# Designing a minibinder against a putative pre-16S rRNA nuclease

The target is a bacterial putative pre-16S rRNA nuclease.

Target sequence: MKILAIDPGKKRIGLAASDALHLTTRLLPVLEVSGLSESLRELAKLIATEEFQKVVIGLPLNMDGTEGEPARAAKAMAERLRRELAAKKISCEVELWDERLTSFEAEQRTRQQGVAKAKAKAFLDSVAAEVLLEDYLASHPQESE

Starting binder sequence: SERRELRRRILEYMERQAEQLREIIRAFREAGDEEGLRVVLEIKARILERVVERARRALRRAQ

Modelled complex:
Amino acid sequence: MKILAIDPGKKRIGLAASDALHLTTRLLPVLEVSGLSESLRELAKLIATEEFQKVVIGLPLNMDGTEGEPARAAKAMAERLRRELAAKKISCEVELWDERLTSFEAEQRTRQQGVAKAKAKAFLDSVAAEVLLEDYLASHPQESE
Amino acid sequence: SERRELRRRILEYMERQAEQLREIIRAFREAGDEEGLRVVLEIKARILERVVERARRALRRAQ
Repeated sequence: MKILAIDPGKKRIGLAASDALHLTTRLLPVLEVSGLSESLRELAKLIATEEFQKVVIGLPLNMDGTEGEPARAAKAMAERLRRELAAKKISCEVELWDERLTSFEAEQRTRQQGVAKAKAKAFLDSVAAEVLLEDYLASHPQESE
Repeated sequence: SERRELRRRILEYMERQAEQLREIIRAFREAGDEEGLRVVLEIKARILERVVERARRALRRAQ
């Protein structure tokens, strides 16, 4: 099944995709939106067009496991996306994935904020989604035998 | 065949990665962010290692 990974954000949403065999991951163009309603419509369209069967949304908990505003926003996005997909009769699971203890978390902390070029920031967002997807796949290996 | 399909997917992946790396390098150099470039390249290298391992396993199983 093809998996879409989402690094949530208010105006820029990082995206990465697996192939159906979970062999490769690829960056998708960052999704630039004016708000949550537009993001949900664009995500539902992408999911339907590319036929993703699962979406994994990053859940940025605080290190002590408590929820801050980013984690609450990710949960709200997940719930709204589930409703949007159901309304459009699109069969796709939505799962939140805890980012606290991933192998890439420490390296992501060196990402610079305030980089002048929007293109570099857009790549950082989609690379974050690809890291999320790779960690998810490593934790959910396909059983073939 | 399954093996032929796997090889095609791997080739397409490699082509996409080469194109993406050129774009990433350009974007970070235009931003003047050499440290960000280094971090992203290290991440992409680790992802590539994971893809190679999955591809190796898949090709061993394919008919």

All structures and binding outcomes here are computed predictions, with no experimental measurements behind them.

## The second helix and the target's Leu23 loop

The first round evaluates Arg54Ala, in the binder's second helix, and the result is predicted to bind about as tightly as the parent sequence, the best design so far. Arg54 hydrogen-bonds to the backbone of target His22 and Leu23, rests against Leu23, and forms a salt bridge with target Glu134. Alanine only grazes Leu23. However, binder Arg50 gives up its salt bridge with target Asp135 to bond with the Leu23 backbone and Glu134, which may compensate. The mutation is not kept.

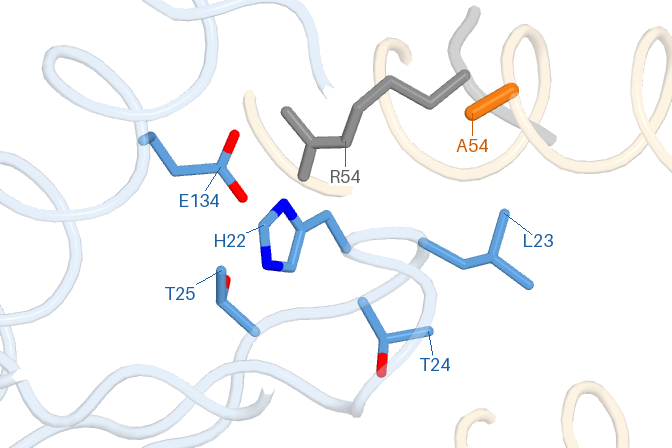
Arg54Ala, with the old side chain gray, the new one orange, and target residues including His22, Leu23 and Glu134 blue. Here and below, any dashes link polar atoms that lie close in one sampled model; the text counts only contacts that most of the models share.

With Ala31Gly and Arg50Gln together, binding is expected to stay level with the parent sequence. Ala31, in the first helix, sits against target Lys117, which glycine hardly reaches. Gln50 loses arginine's salt bridge to target Asp135 and its hydrogen bond to the backbone of target Glu134. These contacts appear dispensable, but neither mutation is carried forward.

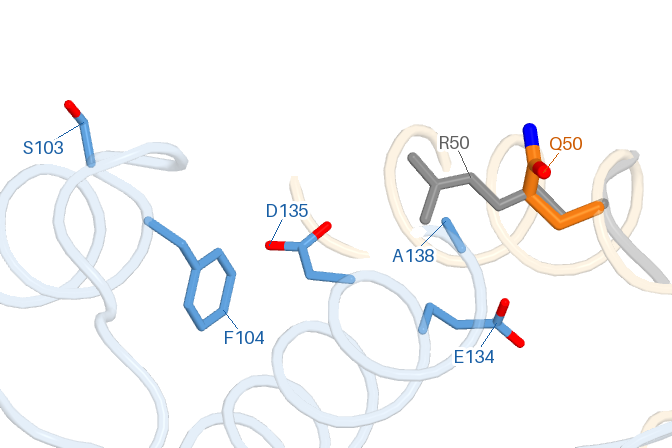
Arg50Gln beside target Glu134, Asp135 and Ala138.

The Arg54Tyr variant, built from the same parent, is predicted to be a far weaker binder. It yields no reliable bound structure, so its contacts cannot be read. Since alanine is tolerated, a plausible inference is that a bulky, uncharged ring fits poorly between the target's Leu23 loop and Glu134.

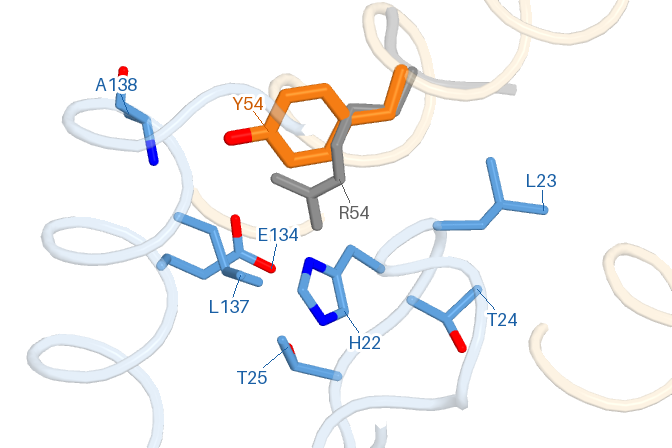
Arg54Tyr among target His22, Leu23, Glu134 and Leu137.

The variant carrying Glu30Asp and Arg54Leu probably binds much less strongly. Glu30, in the first helix, only brushes target Lys117, whereas Arg54 makes polar bonds that a leucine side chain cannot. Position 54 is the likelier cause, but the mutations are not separated and the variant cannot be placed on the target with confidence.

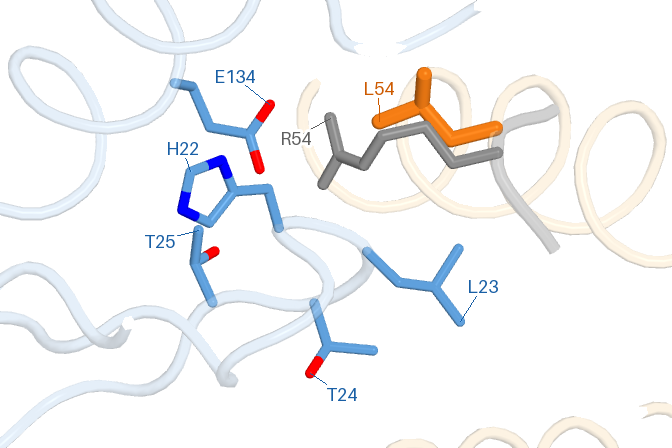
Arg54Leu near target His22, Leu23 and Glu134.

## The connecting loop and the flanking helices

Benchmarked against the parent sequence, Ile24Met with Asp33Phe ranks about equally for predicted binding. In the first helix, methionine lies against target Phe123 just as isoleucine does. In the binder's loop, Asp33 scarcely meets target Val115, while phenylalanine settles against both Val115 and Gln113. The added packing brings no clear benefit, and the parent stands.

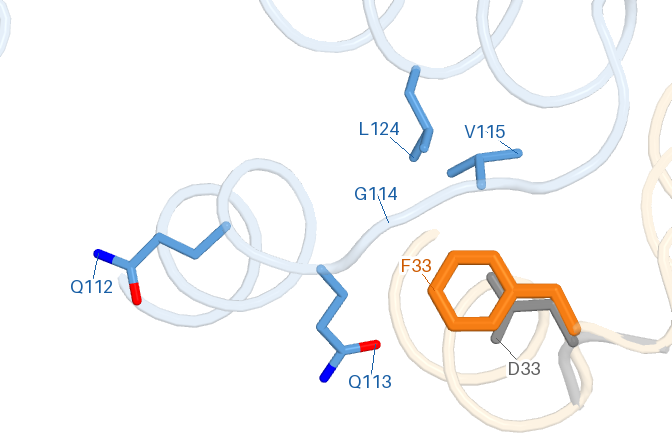
Asp33Phe beside target Gln113, Gly114 and Val115.

The variant combining Asp33Ser and Arg54Tyr is predicted to engage the target far less strongly than the parent. No dependable structure shows what replaces arginine's bonds to the target loop. Arg54Tyr alone already produces a large drop, so this round says little about serine.

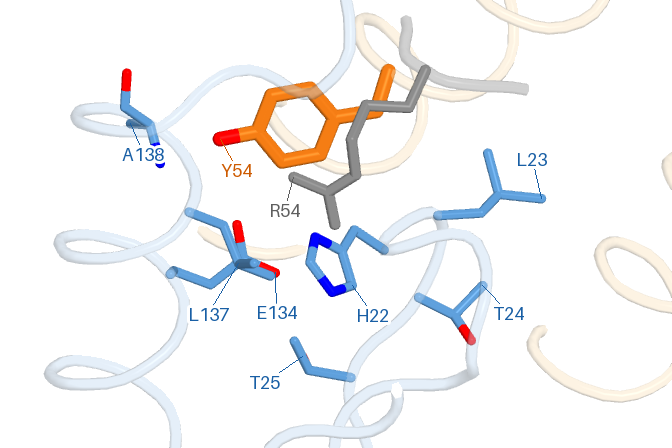
Arg54Tyr with target His22, Leu23, Thr24 and Glu134.

Next comes Arg54His, and the resulting binder is modelled as far looser, again without a trustworthy bound structure. Histidine is shorter than arginine and mostly uncharged, making it a poor partner for target Glu134. Like tyrosine, it may forfeit arginine's bonds while occupying space that alanine leaves open to binder Arg50.

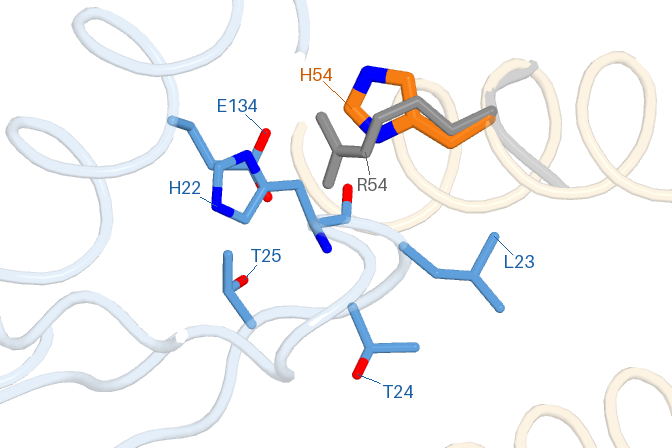
Arg54His near target His22, Leu23 and Glu134.

## Packing along both helices

Once Arg9Met and Val51Thr are introduced, binding is expected to increase. In the first helix, Arg9 makes only glancing contact with target Asp19 and Leu21, whereas methionine packs against both. In the second helix, threonine retains valine's contact with target Thr24. A flexible nonpolar side chain plausibly suits Leu21, although neither mutation is tested alone. Both enter the parent sequence.

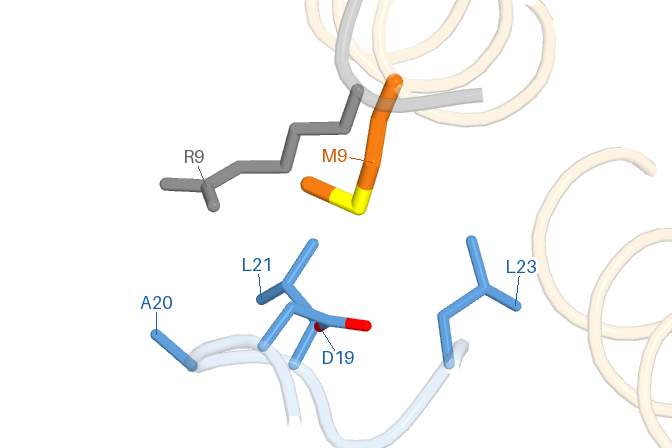
Arg9Met beside target Asp19, Leu21 and Leu23.

Built from this new parent, Gly36Asn is predicted to be the stronger binder. Glycine, early in the second helix, has no persistent target contact, while asparagine reaches target Leu124. The gain may come from placing a modest side chain where there was none. Asn36 is carried forward.

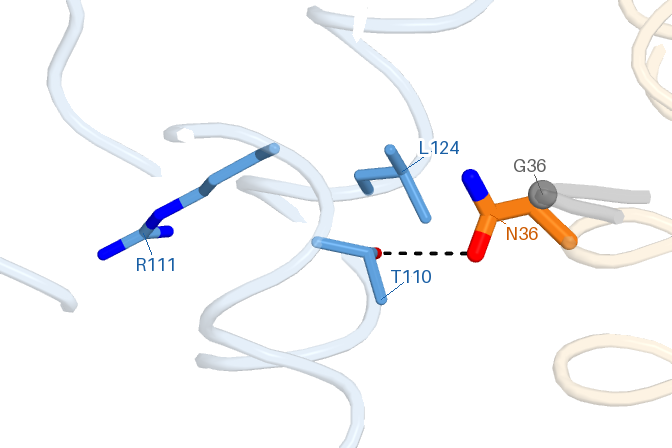
Gly36Asn near target Thr110, Arg111 and Leu124.

The Ile47Ala variant probably binds far less strongly. Ile47, midway along the second helix, lies across target Glu130 and Glu134, and alanine retains only Glu134. Binder Ala58 also loses contact with target Leu23. Glutamates offer nonpolar carbons beneath their charged tips, and isoleucine seems to cover these in a way a methyl group cannot.

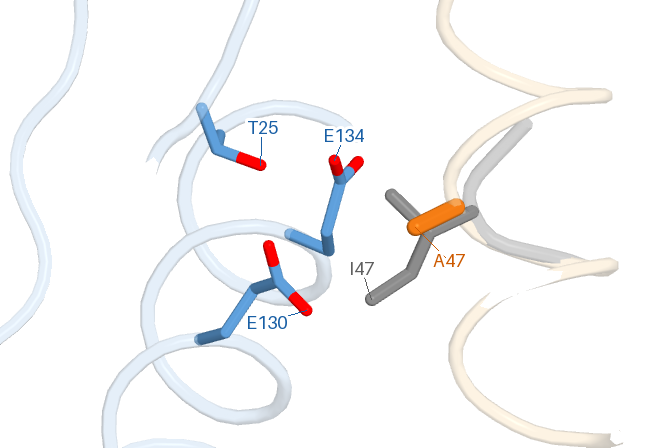
Ile47Ala with target Thr25, Glu130 and Glu134.

Compared with the parent, Asp33Trp with Ile43Lys ranks far lower for predicted binding. Loop residue Asp33 has no lasting contact, while tryptophan spreads over target Gln112, Lys117, Ala120, Lys121 and Leu124. In the second helix, Ile43 rests on target Val127, whereas lysine meets target Phe104 and Val131. Placing a charge on this hydrophobic patch may be costly, though the tryptophan could also contribute.

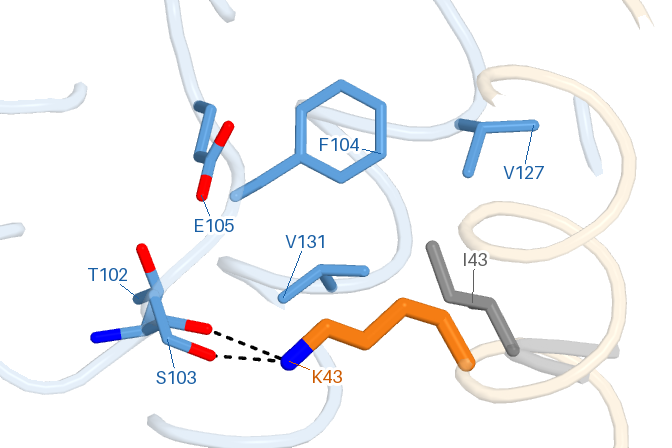
Ile43Lys among target Phe104, Val127 and Val131.

The variant with Gln17Glu and Ala55Phe is predicted to engage the target more strongly than the parent. Ala55, in the second helix, makes no consistent contact, but phenylalanine packs against target Leu23 and Thr24. In the first helix, Gln17 skims target Thr25, and its replacement puts a negative charge near target Glu130. The ring's packing may outweigh that repulsion, but the effects are not isolated. Both mutations join the parent sequence.

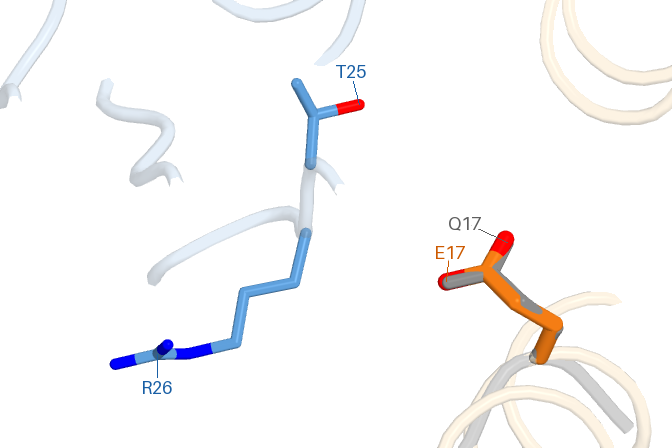
Gln17Glu beside target Thr25 and Arg26.

## Facing the target's helices

This round evaluates Lys44Tyr with Arg54Met, and the result is computed to be a far looser binder. Both second-helix positions lose salt bridges, Lys44 to target Glu130 and Arg54 to target Glu134. Tyrosine makes only faint contact, and methionine rests on target Leu23 without arginine's backbone hydrogen bonds. Removing both positive charges opposite this acidic surface may explain the drop, as may poor fit of the replacements.

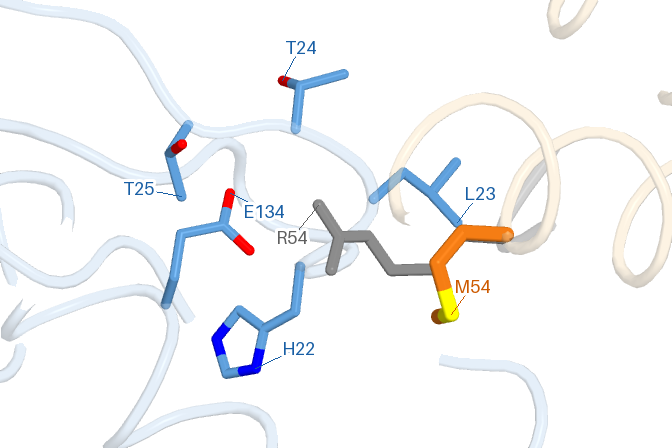
Arg54Met near target His22, Leu23 and Glu134.

With Asp33Trp and Ile43Ala, binding is expected to decrease sharply. Tryptophan again finds contacts that aspartate lacks, including target Val115, Ala120 and Leu124. In the current parent, Ile43 spans target Phe104, Val127 and Val131, but alanine keeps only Phe104. Lost hydrophobic packing is a reasonable explanation, with the caution that both Ile43 substitutions come paired with Trp33.

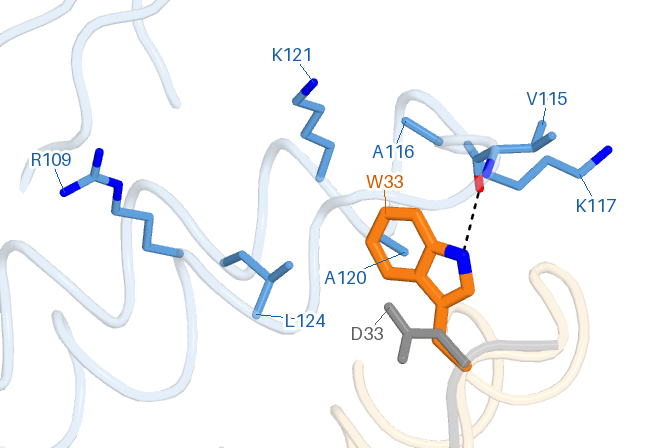
Asp33Trp among target Val115, Ala120, Lys121 and Leu124.

The Arg50Gln variant, now made on its own, is predicted to be neither stronger nor weaker than the parent. Here Arg50 only grazes target Glu134, Asp135 and Ala138, and glutamine still brushes Glu134. There seems to be little to lose, and the parent is unchanged.

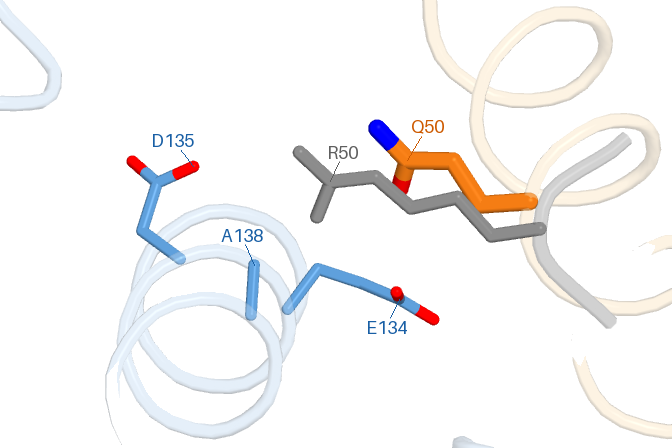
Arg50Gln with target Glu134, Asp135 and Ala138.

## The binder's C-terminal end and first helix

The Arg61Asp variant probably binds about as strongly as the parent. Arg61, near the end of the second helix, barely reaches target Glu145, and aspartate has no stable contact. The position appears too peripheral for charge reversal to matter, and Arg61 stays.

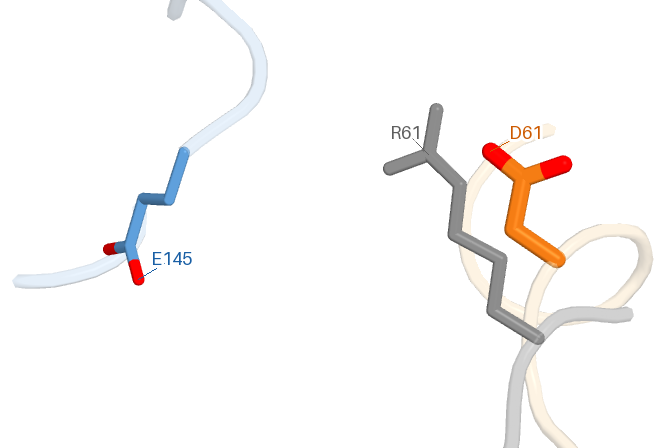
Arg61Asp near target Glu145.

Set against the parent, Gln20Phe with Ala27Tyr ranks lower for predicted binding. Both lie in the first helix. Gln20 packs against target Leu27, which phenylalanine hardly touches, while Tyr27 meets the same target Lys119 and Phe123 as alanine. The larger rings may fit this face less well, though either could be responsible.

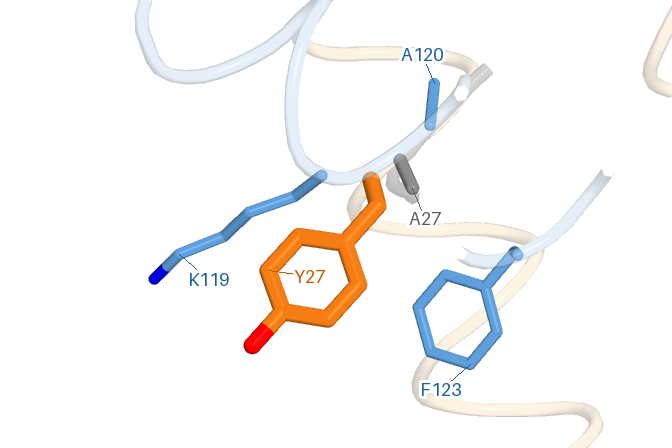
Ala27Tyr beside target Lys119, Ala120 and Phe123.

The variant with Ala31Thr and Ala58Ile is predicted to engage the target far less strongly. Each position keeps its partner, target Lys117 for position 31 and target Leu23 for position 58. Elsewhere, binder Ala27 loses target Lys119, and binder Phe28 loses target Phe123. One or both branched side chains may nudge the first helix out of place.

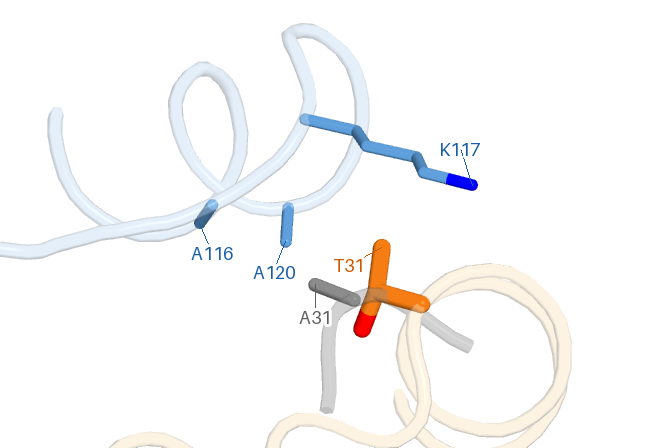
Ala31Thr near target Ala116, Lys117 and Ala120.

When Arg16Asp is evaluated, the resulting binder is modelled as about as tight as the parent. Arg16, in the first helix, lies against target Arg26. Aspartate makes no steady contact despite its complementary charge, and binder Arg54 loses its hydrogen bond to target His22. The contacts do not explain why these losses cost so little. The mutation is not kept.

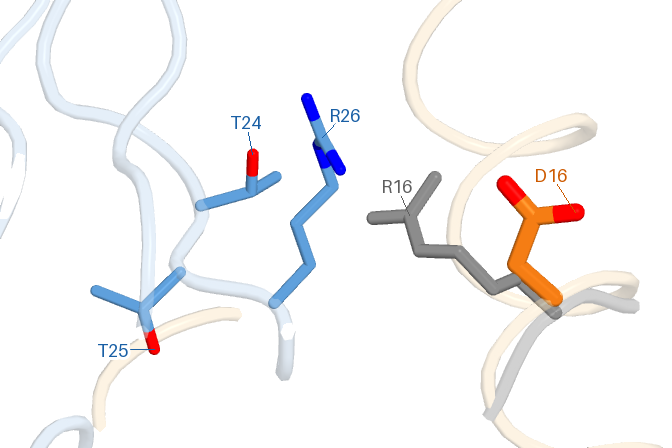
Arg16Asp beside target Thr24, Thr25 and Arg26.

## The whole interface

The best design carries Arg9Met, Gln17Glu, Gly36Asn, Val51Thr and Ala55Phe. It is predicted to bind far better than the starting design, and its interface is modelled with confidence.

Final binder sequence: SERRELRRMILEYMEREAEQLREIIRAFREAGDEENLRVVLEIKARILERTVERFRRALRRAQ

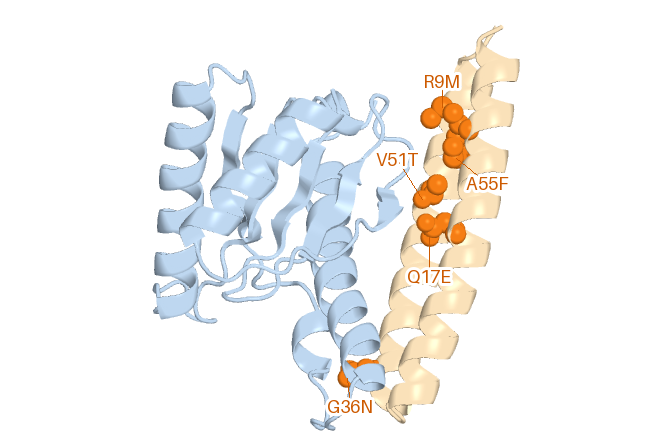
The final complex, with the target pale blue, the binder pale orange, and side chains that differ from the start as orange spheres.

The predictions favor nonpolar packing around the target's loop from Asp19 to Thr24, supplied by binder Met9 and Phe55, although each arrives with a second mutation. Along the target's helices, they favor binder Asn36 against Leu124, a substantial aliphatic residue such as binder Ile47 across Glu130 and Glu134, and probably binder Ile43 on Phe104, Val127 and Val131. Binder Ile24 and Phe28 provide hydrophobic cover for target Phe123.

Long, positive side chains at binder positions 44 and 54 suit target Glu130 and Glu134. Alanine is tolerated at 54 with Arg50 nearby, but tyrosine and histidine are strongly disfavored, as are the tested pairs containing leucine or methionine there.

The predictions also argue against the paired enlargements at binder positions 20 and 27 or 31 and 58, and against trading Ile43 for extra contacts from position 33. Binder positions 16, 50 and 61 accept the polar substitutions tried with little change in predicted binding.